# Fitting a nanobody to NTF2-related export protein

A tyrosine on one strand of the target, the NTF2-related export protein of Neoptera, offers a binder both a ring to lean on and a backbone to pair with. Nearby helices and loops complete the site.

Target sequence: MPLNPHYEPMGQEFVKQYYVIFDNPATRALTATFFSHNDSFMTFEGEQVLGYYKIFEKVKSLPFQKVNRTLTNVDCQPTGDGGILMSVLGRLQCDDDPSLSFSQIFVLKPDTSPNAYYLSHDIFRLNIHDTE

Starting nanobody: QWQLVESGGGLVQAGGSLRLSCTASGFTGEIDVMGWYRQTAGNEREWVALILEIGMTFYADSVKGRFTISRDNAKNTVYLQMNSLKPEDTAVYYCTAIVTDLDGEETRYWGQGTPVTVSS

The predicted pose of the binder on its target:
Amino acid sequence: MPLNPHYEPMGQEFVKQYYVIFDNPATRALTATFFSHNDSFMTFEGEQVLGYYKIFEKVKSLPFQKVNRTLTNVDCQPTGDGGILMSVLGRLQCDDDPSLSFSQIFVLKPDTSPNAYYLSHDIFRLNIHDTE
Amino acid sequence: QWQLVESGGGLVQAGGSLRLSCTASGFTGEIDVMGWYRQTAGNEREWVALILEIGMTFYADSVKGRFTISRDNAKNTVYLQMNSLKPEDTAVYYCTAIVTDLDGEETRYWGQGTPVTVSS
Repeated sequence: MPLNPHYEPMGQEFVKQYYVIFDNPATRALTATFFSHNDSFMTFEGEQVLGYYKIFEKVKSLPFQKVNRTLTNVDCQPTGDGGILMSVLGRLQCDDDPSLSFSQIFVLKPDTSPNAYYLSHDIFRLNIHDTE
Repeated sequence: QWQLVESGGGLVQAGGSLRLSCTASGFTGEIDVMGWYRQTAGNEREWVALILEIGMTFYADSVKGRFTISRDNAKNTVYLQMNSLKPEDTAVYYCTAIVTDLDGEETRYWGQGTPVTVSS
């Protein structure tokens, strides 16, 4: 499989669009449509959620409304299957809570149609270094 | 005043094809996402296909390989080419758009829907 030569601009723009949709409570649940029904893993603060339907319910259940987000870095790499790996580091503020550092990993895999993709992996962590 | 206007629905035999279109007008912001959902009687709207401003597409598993979404940014129009139609594709098809206004606020909009019937 050839590497995607456009991985950098595609990855950067996907991450931008993902957070535009996710950070607004009125549109947040639409992010689930980026995931496949059977071949997608989301790990959200240690909770593993598999597939579109469960990811949709997880995203709907999140208790915060507004997110103010600042991206520090977005690193993109092509994968051997024609996909894009994206590593995100930044800060977020949910509602009136304190601003926190976070990291997030996305993997987009090519789908069956030209220029079609789905998120095969999503790992989100607040960068909090305690055991509880 | 904003509008999302769908067209192209109708009656078609199984195995046939239809092309839906949806034109967005009157929005004062950026249209970040356009796409299609569908709804059968007594059920929630089901996602079908989405296309981002950058041209990346995402499909529901049930339509992969049969449906193709495309976008003409100059016309603010999204198309859904539906091939190899099956009776289970019978639904009202709704255009949707996510628009970011000048204040950075996002809103999801829906068209009024265009019925598609696939006969066996």

All structures here are computed, and every verdict on binding is a prediction drawn from the modelled interface, not a measurement. Each step edits the baseline, the best nanobody so far. Numbering is sequential along each chain.

## 1. Phenylalanine 58 to asparagine

Phe58, in CDR2, sits among target Phe14, Phe34, Leu108, Tyr117 and Tyr118. Predicted affinity decreases sharply with the edit. The nanobody can no longer be placed reliably, probably because a small polar amide cannot fill this hydrophobic pocket.

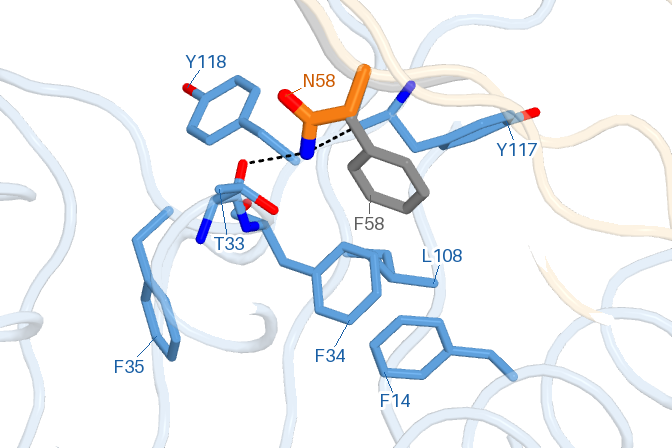
Phenylalanine 58 (old side chain, gray) to asparagine (new, orange), with target Phe14, Phe34 and Tyr117 (blue). Only one of the repeated predictions is pictured each time, with dashes for its possible hydrogen bonds; the text goes by what most predictions agree on, which may be fewer bonds.

## 2. Threonine 57 to phenylalanine, glutamate 106 to glutamine

Thr57 in CDR2 pairs its backbone with target Asn115 and Tyr117, while Glu106 in CDR3 touches target Val20 and Asn24. The pair of edits is predicted to destabilize the complex greatly. Phe57 keeps the pairing but loses an additional hydrogen bond to Asn115, and Gln106 bonds to target Thr27 instead of Asn24. Either change could be responsible.

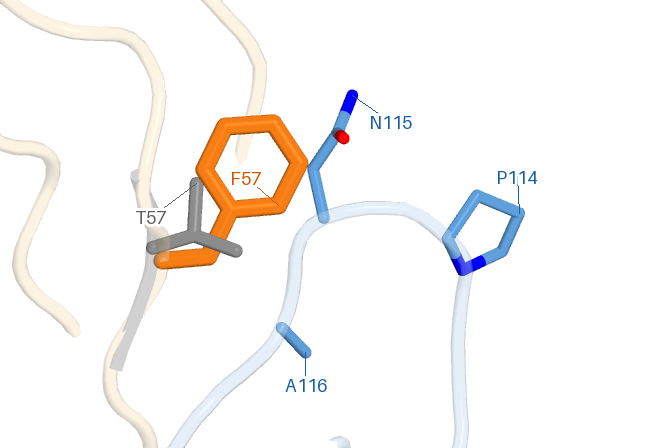
Threonine 57 to phenylalanine, beside target Asn115 and Ala116.

## 3. Methionine 56 to serine

Met56 in CDR2 lies against target Met10, Phe14, Leu108 and Tyr117. By the model, the variant is far less likely to bind. No dependable arrangement emerges, suggesting that serine is too short and polar for this greasy patch.

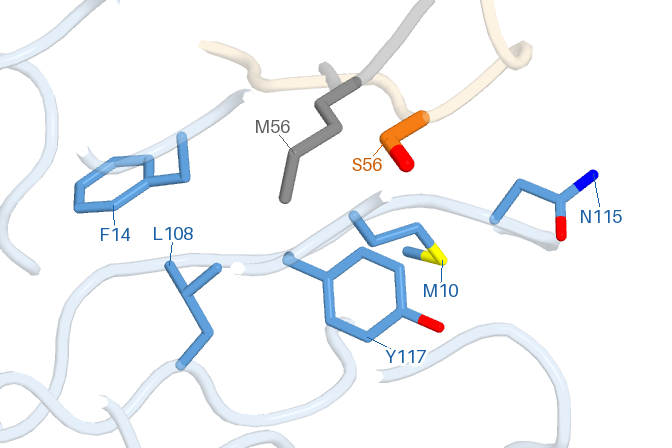
Methionine 56 to serine, with target Met10, Phe14 and Tyr117.

## 4. Leucine 52 to proline

Leu52 in CDR2 contacts target Gln17 and Phe34. Predicted affinity decreases. Proline hardly reaches either residue, and its ring may also strain the loop.

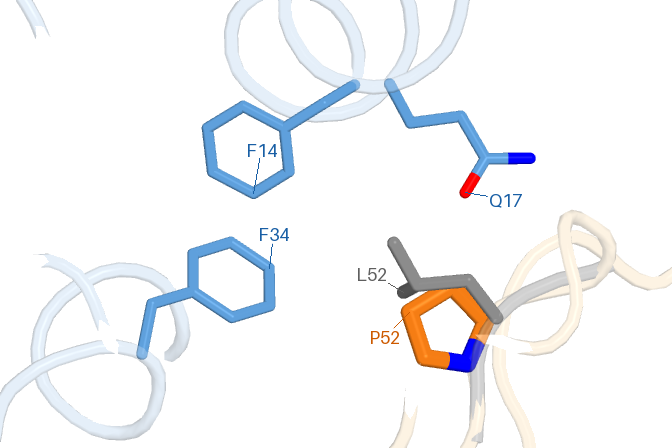
Leucine 52 to proline, near target Gln17 and Phe34.

## 5. Phenylalanine 58 to tryptophan

The baseline's Phe58 meets its largely aromatic pocket through packing alone. This edit is predicted to stabilize the complex and joins the baseline. Trp58 touches target Phe14, Phe34, Leu108 and Tyr117, and hydrogen-bonds to the backbones of Phe34 and Tyr117. Binder Leu50 also reaches Phe34. The indole probably helps by combining a broader face with a hydrogen-bond donor.

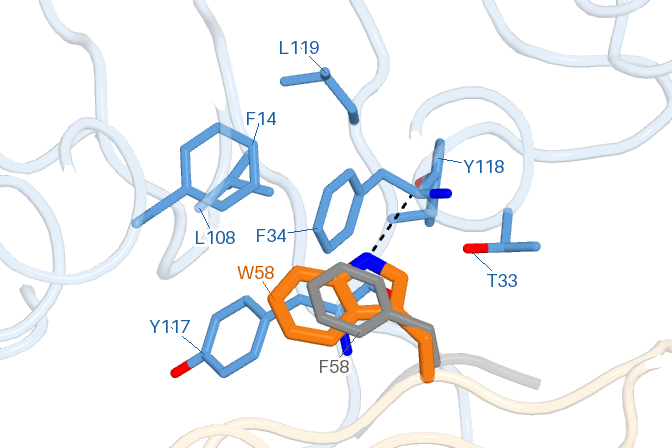
Phenylalanine 58 to tryptophan, among target Phe14, Phe34, Leu108 and Tyr117.

## 6. Aspartate 32 to tyrosine, isoleucine 54 to tyrosine

Asp32 in CDR1 hydrogen-bonds to target Gln17, and Ile54 in CDR2 rests on target Pro9, Met10 and Glu13. Together the edits bring a large decrease in predicted affinity. Tyr32 touches target Lys16 and Gln17 without that bond, while Tyr54 gains a backbone bond to Glu13 but leaves Met10. One or both rings may be too bulky for this helix face.

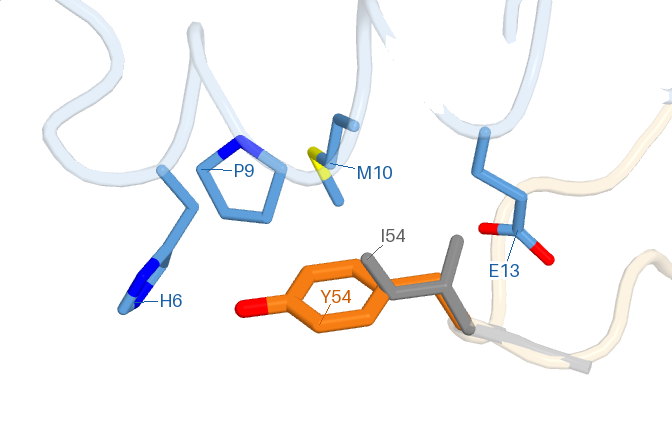
Isoleucine 54 to tyrosine, with target Pro9, Met10 and Glu13.

## 7. Glutamate 53 to histidine

Glu53 in CDR2 sits close to another negative charge, target Glu13. The model finds binding much less likely after the edit. His53 only grazes Glu13, binder Asp32 now lies near that charge, and binder Arg108 leaves target Leu30. The repulsion may simply have moved, though the contacts do not fully explain so large a loss.

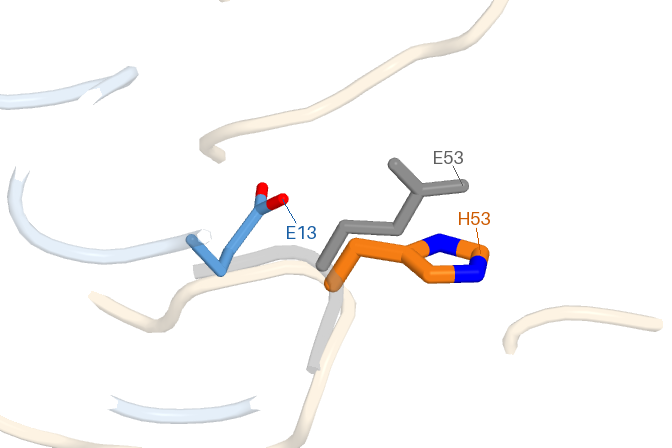
Glutamate 53 to histidine, beside target Glu13.

## 8. Isoleucine 98 to phenylalanine, threonine 107 to leucine

In CDR3, Ile98 touches target Ile21, and Thr107 has no lasting partner. Predicted affinity is essentially unchanged, so neither edit is kept. Phe98 shifts to target Thr27 and Leu30, while Leu107 remains unengaged. Contacts gained and lost across the interface may cancel.

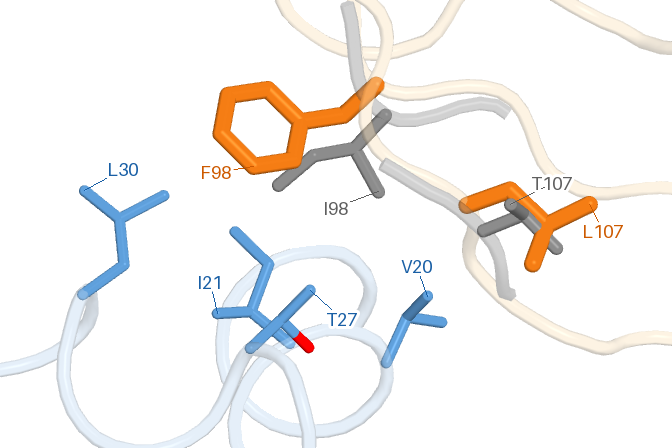
Isoleucine 98 to phenylalanine and threonine 107 to leucine, with target Ile21, Thr27 and Leu30.

## 9. Aspartate 32 to asparagine

Binder Asp32 both leans on and hydrogen-bonds to target Gln17. Predicted affinity increases, and Asn32 is carried forward. The amide preserves both contacts, binder Val33 reaches Gln17, and the backbones of binder Glu53 and Ile54 bond to target Glu13. Removing a negative charge plausibly lets these loops settle beside that glutamate.

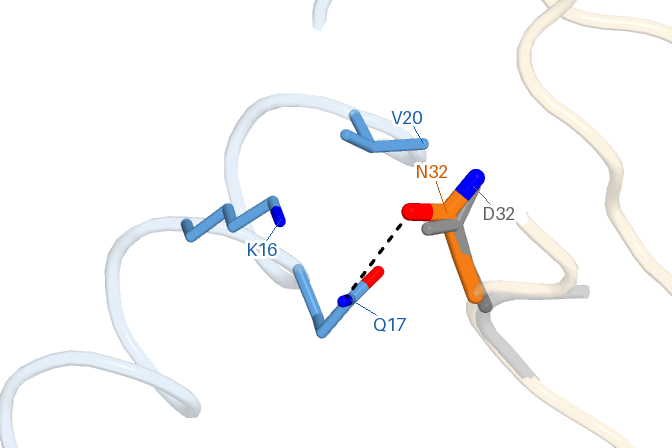
Aspartate 32 to asparagine, near target Lys16, Gln17 and Val20.

## 10. Isoleucine 54 to glutamate

Binder Ile54 covers target Pro9, Met10 and Glu13. The edit is predicted to destabilize the complex. Glu54 retains the backbone bond to Glu13 but gives up Pro9 and Met10, so the likely costs are lost nonpolar contact and repulsion between neighboring carboxylates.

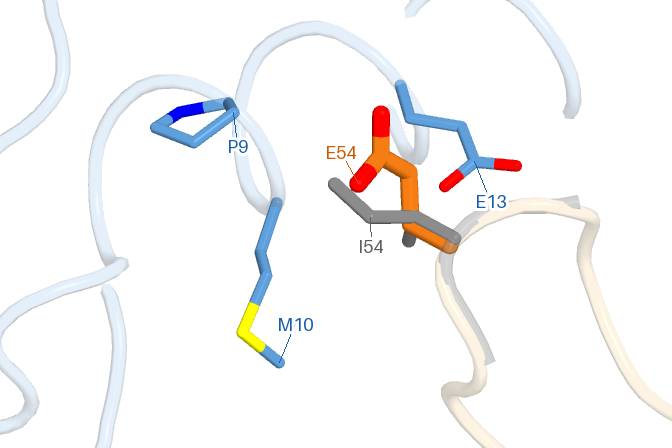
Isoleucine 54 to glutamate, with target Pro9, Met10 and Glu13.

## 11. Tryptophan 58 to tyrosine

Binder Trp58 occupies the pocket, bonded to the backbones of target Phe34 and Tyr117. With tyrosine, predicted affinity decreases steeply. The model yields no trustworthy placement, so contacts cannot show why. Since phenylalanine does fit here, the hydroxyl may be buried without a partner.

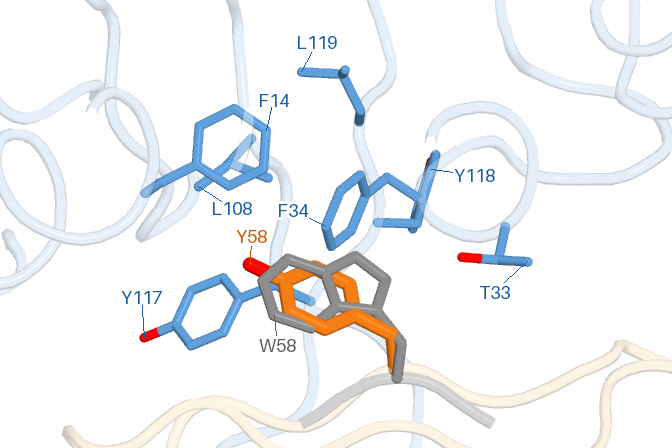
Tryptophan 58 to tyrosine, among target Phe14, Phe34 and Tyr117.

## 12. Leucine 52 to glycine, tryptophan 58 to phenylalanine

Binder Leu52 now lies on target Glu13 and Gln17, while Trp58 fills the pocket. This variant is far less likely to bind, by the model. Gly52 makes almost no contact, Phe58 packs without tryptophan's hydrogen bonds, and binder Asn32 loses Gln17. Steps 4 and 5 suggest that both edits contribute, in unknown shares.

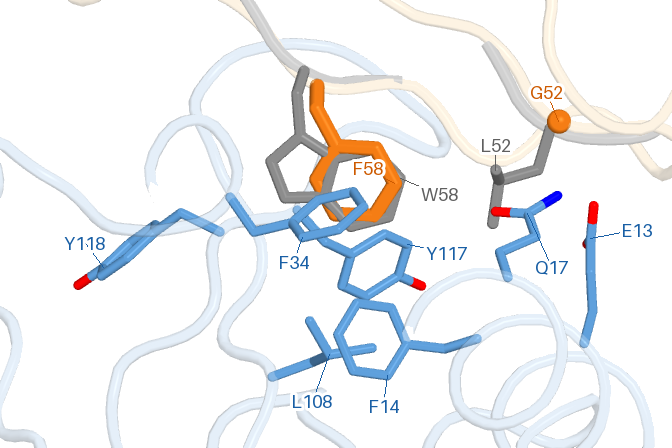
Leucine 52 to glycine and tryptophan 58 to phenylalanine, with target Glu13, Gln17, Phe34 and Tyr117.

## 13. Threonine 57 to tryptophan, arginine 108 to threonine

Binder Thr57 hydrogen-bonds to the backbone of target Asn115, Ala116 and Tyr117, while Arg108 in CDR3 just brushes target Thr27 and Leu30. The edits are predicted to destabilize the complex severely. Trp57 rests on target Ser113, Asn115 and Ala116 with the backbone pairing gone, and Thr108 stays marginal. Lost pairing seems the likelier cause, although neither edit is tested alone.

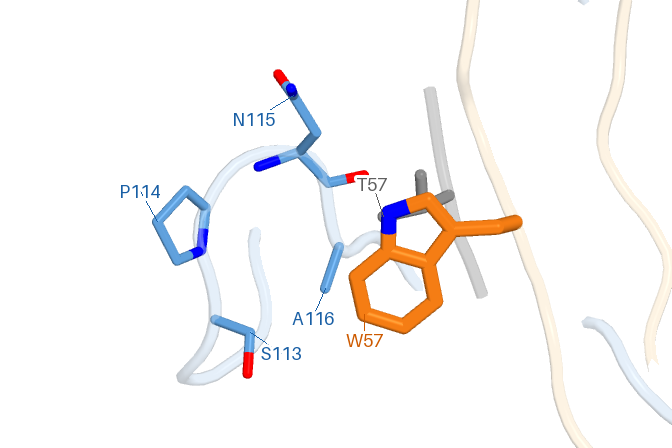
Threonine 57 to tryptophan, beside target Ser113, Asn115 and Ala116.

## 14. Isoleucine 54 to leucine, glutamate 106 to arginine

Binder Ile54 touches target Pro9, Met10 and Glu13, while binder Glu106 touches target Val20 and bonds through its backbone to Asn24. Predicted affinity increases, and both edits enter the baseline. The new residues keep these contacts except Met10, and binder Met56 gains target Phe14. Better seating of CDR2 or a less negative binder could explain the gain, but the edits' effects cannot be separated.

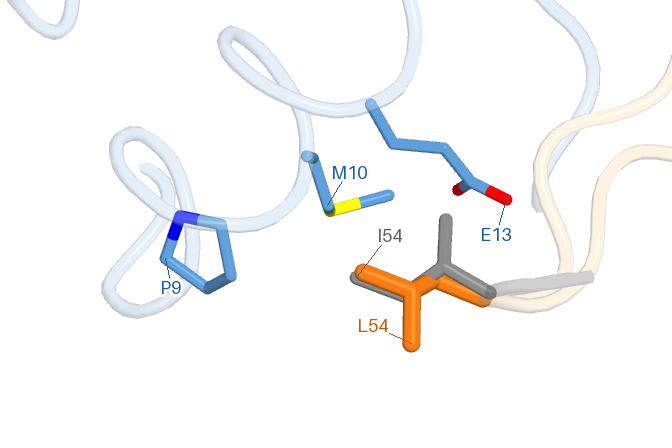
Isoleucine 54 to leucine, with target Pro9, Met10 and Glu13.

## 15. Arginine 108 to histidine

Binder Arg108 now rests on target Thr27. The model rates binding about as likely as before, and the baseline stands. His108 makes the same contact, which apparently does not require arginine.

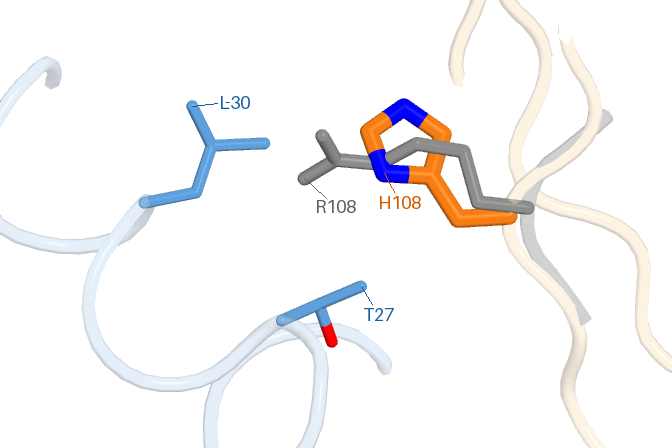
Arginine 108 to histidine, near target Thr27 and Leu30.

## 16. Arginine 106 to phenylalanine

Binder Arg106 lies against target Val20, its backbone bonded to target Asn24. A decrease in predicted affinity follows the edit. Phe106 touches target Val20, Asn24 and Thr27, but the hydrogen bond disappears. Extra packing seems a poor exchange on this partly polar surface.

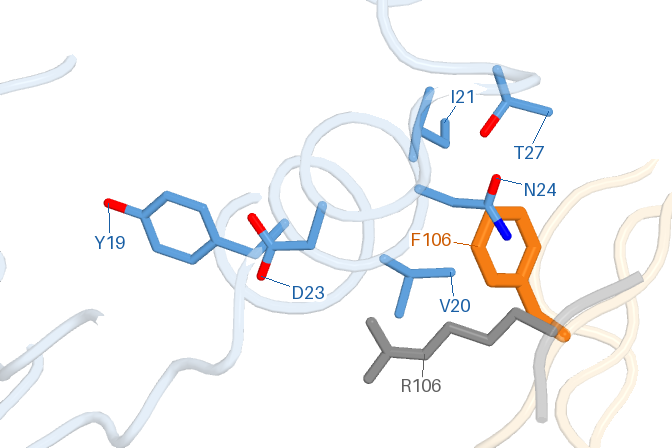
Arginine 106 to phenylalanine, with target Val20, Asn24 and Thr27.

## 17. Methionine 56 to glycine

Binder Met56 spans target Met10, Phe14 and Tyr117. Removing its side chain is predicted to destabilize the complex greatly. Gly56 scarcely meets the target, and as with serine, the hydrophobic patch is probably left unfilled.

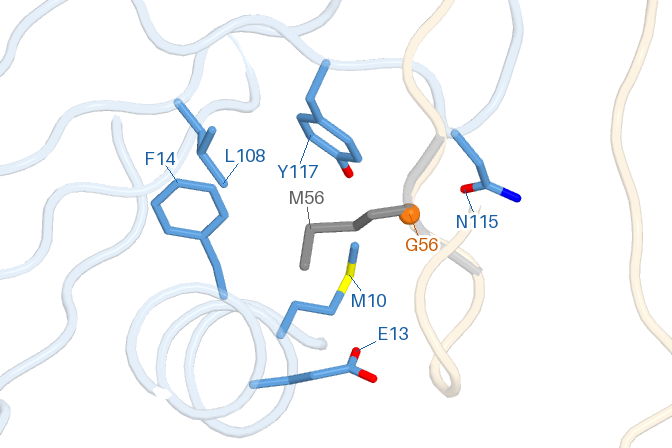
Methionine 56 to glycine, with target Met10, Phe14 and Tyr117.

## 18. Glutamate 53 to histidine, glycine 55 to threonine

In CDR2, the Glu53 backbone bonds to target Glu13, and Gly55 skims target Asn115. Predicted affinity decreases by a wide margin. His53 touches Glu13 without the bond, Thr55 adds little, and binder Leu52 and Leu54 each lose a helix contact. Histidine alone is costly in step 7, so it may suffice here, leaving threonine's effect unknown.

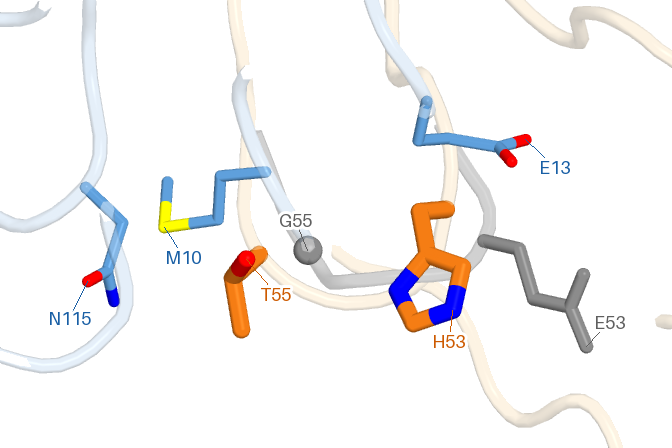
Glutamate 53 to histidine and glycine 55 to threonine, near target Glu13 and Asn115.

## What this target wants

The best design carries Asn32, Leu54, Trp58 and Arg106. Its interface is modelled with confidence, and its predicted affinity is far above that of the start.

Final sequence: QWQLVESGGGLVQAGGSLRLSCTASGFTGEINVMGWYRQTAGNEREWVALILELGMTWYADSVKGRFTISRDNAKNTVYLQMNSLKPEDTAVYYCTAIVTDLDGERTRYWGQGTPVTVSS

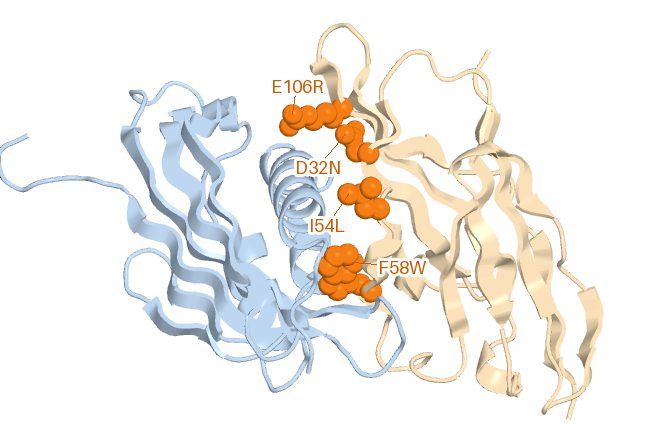
The final complex, with the target pale blue, the binder pale orange and side chains that differ from the start as orange spheres.

The predictions favor an interface carried by CDR2, with tryptophan at 58 in the aromatic pocket, a long nonpolar methionine at 56, and a small threonine at 57 pairing with the target backbone. Along the target helix, they favor aliphatic side chains at binder positions 52 and 54, a neutral amide at 32, and glutamate over histidine at 53 despite the nearby like charge. In CDR3, they prefer arginine to phenylalanine at 106, while 98, 107 and 108 tolerate the edits tried.

By the model, the things to avoid are shrinking binder residues 52, 56 or 58, placing an acid at 54, and making aromatic substitutions that sacrifice hydrogen bonds.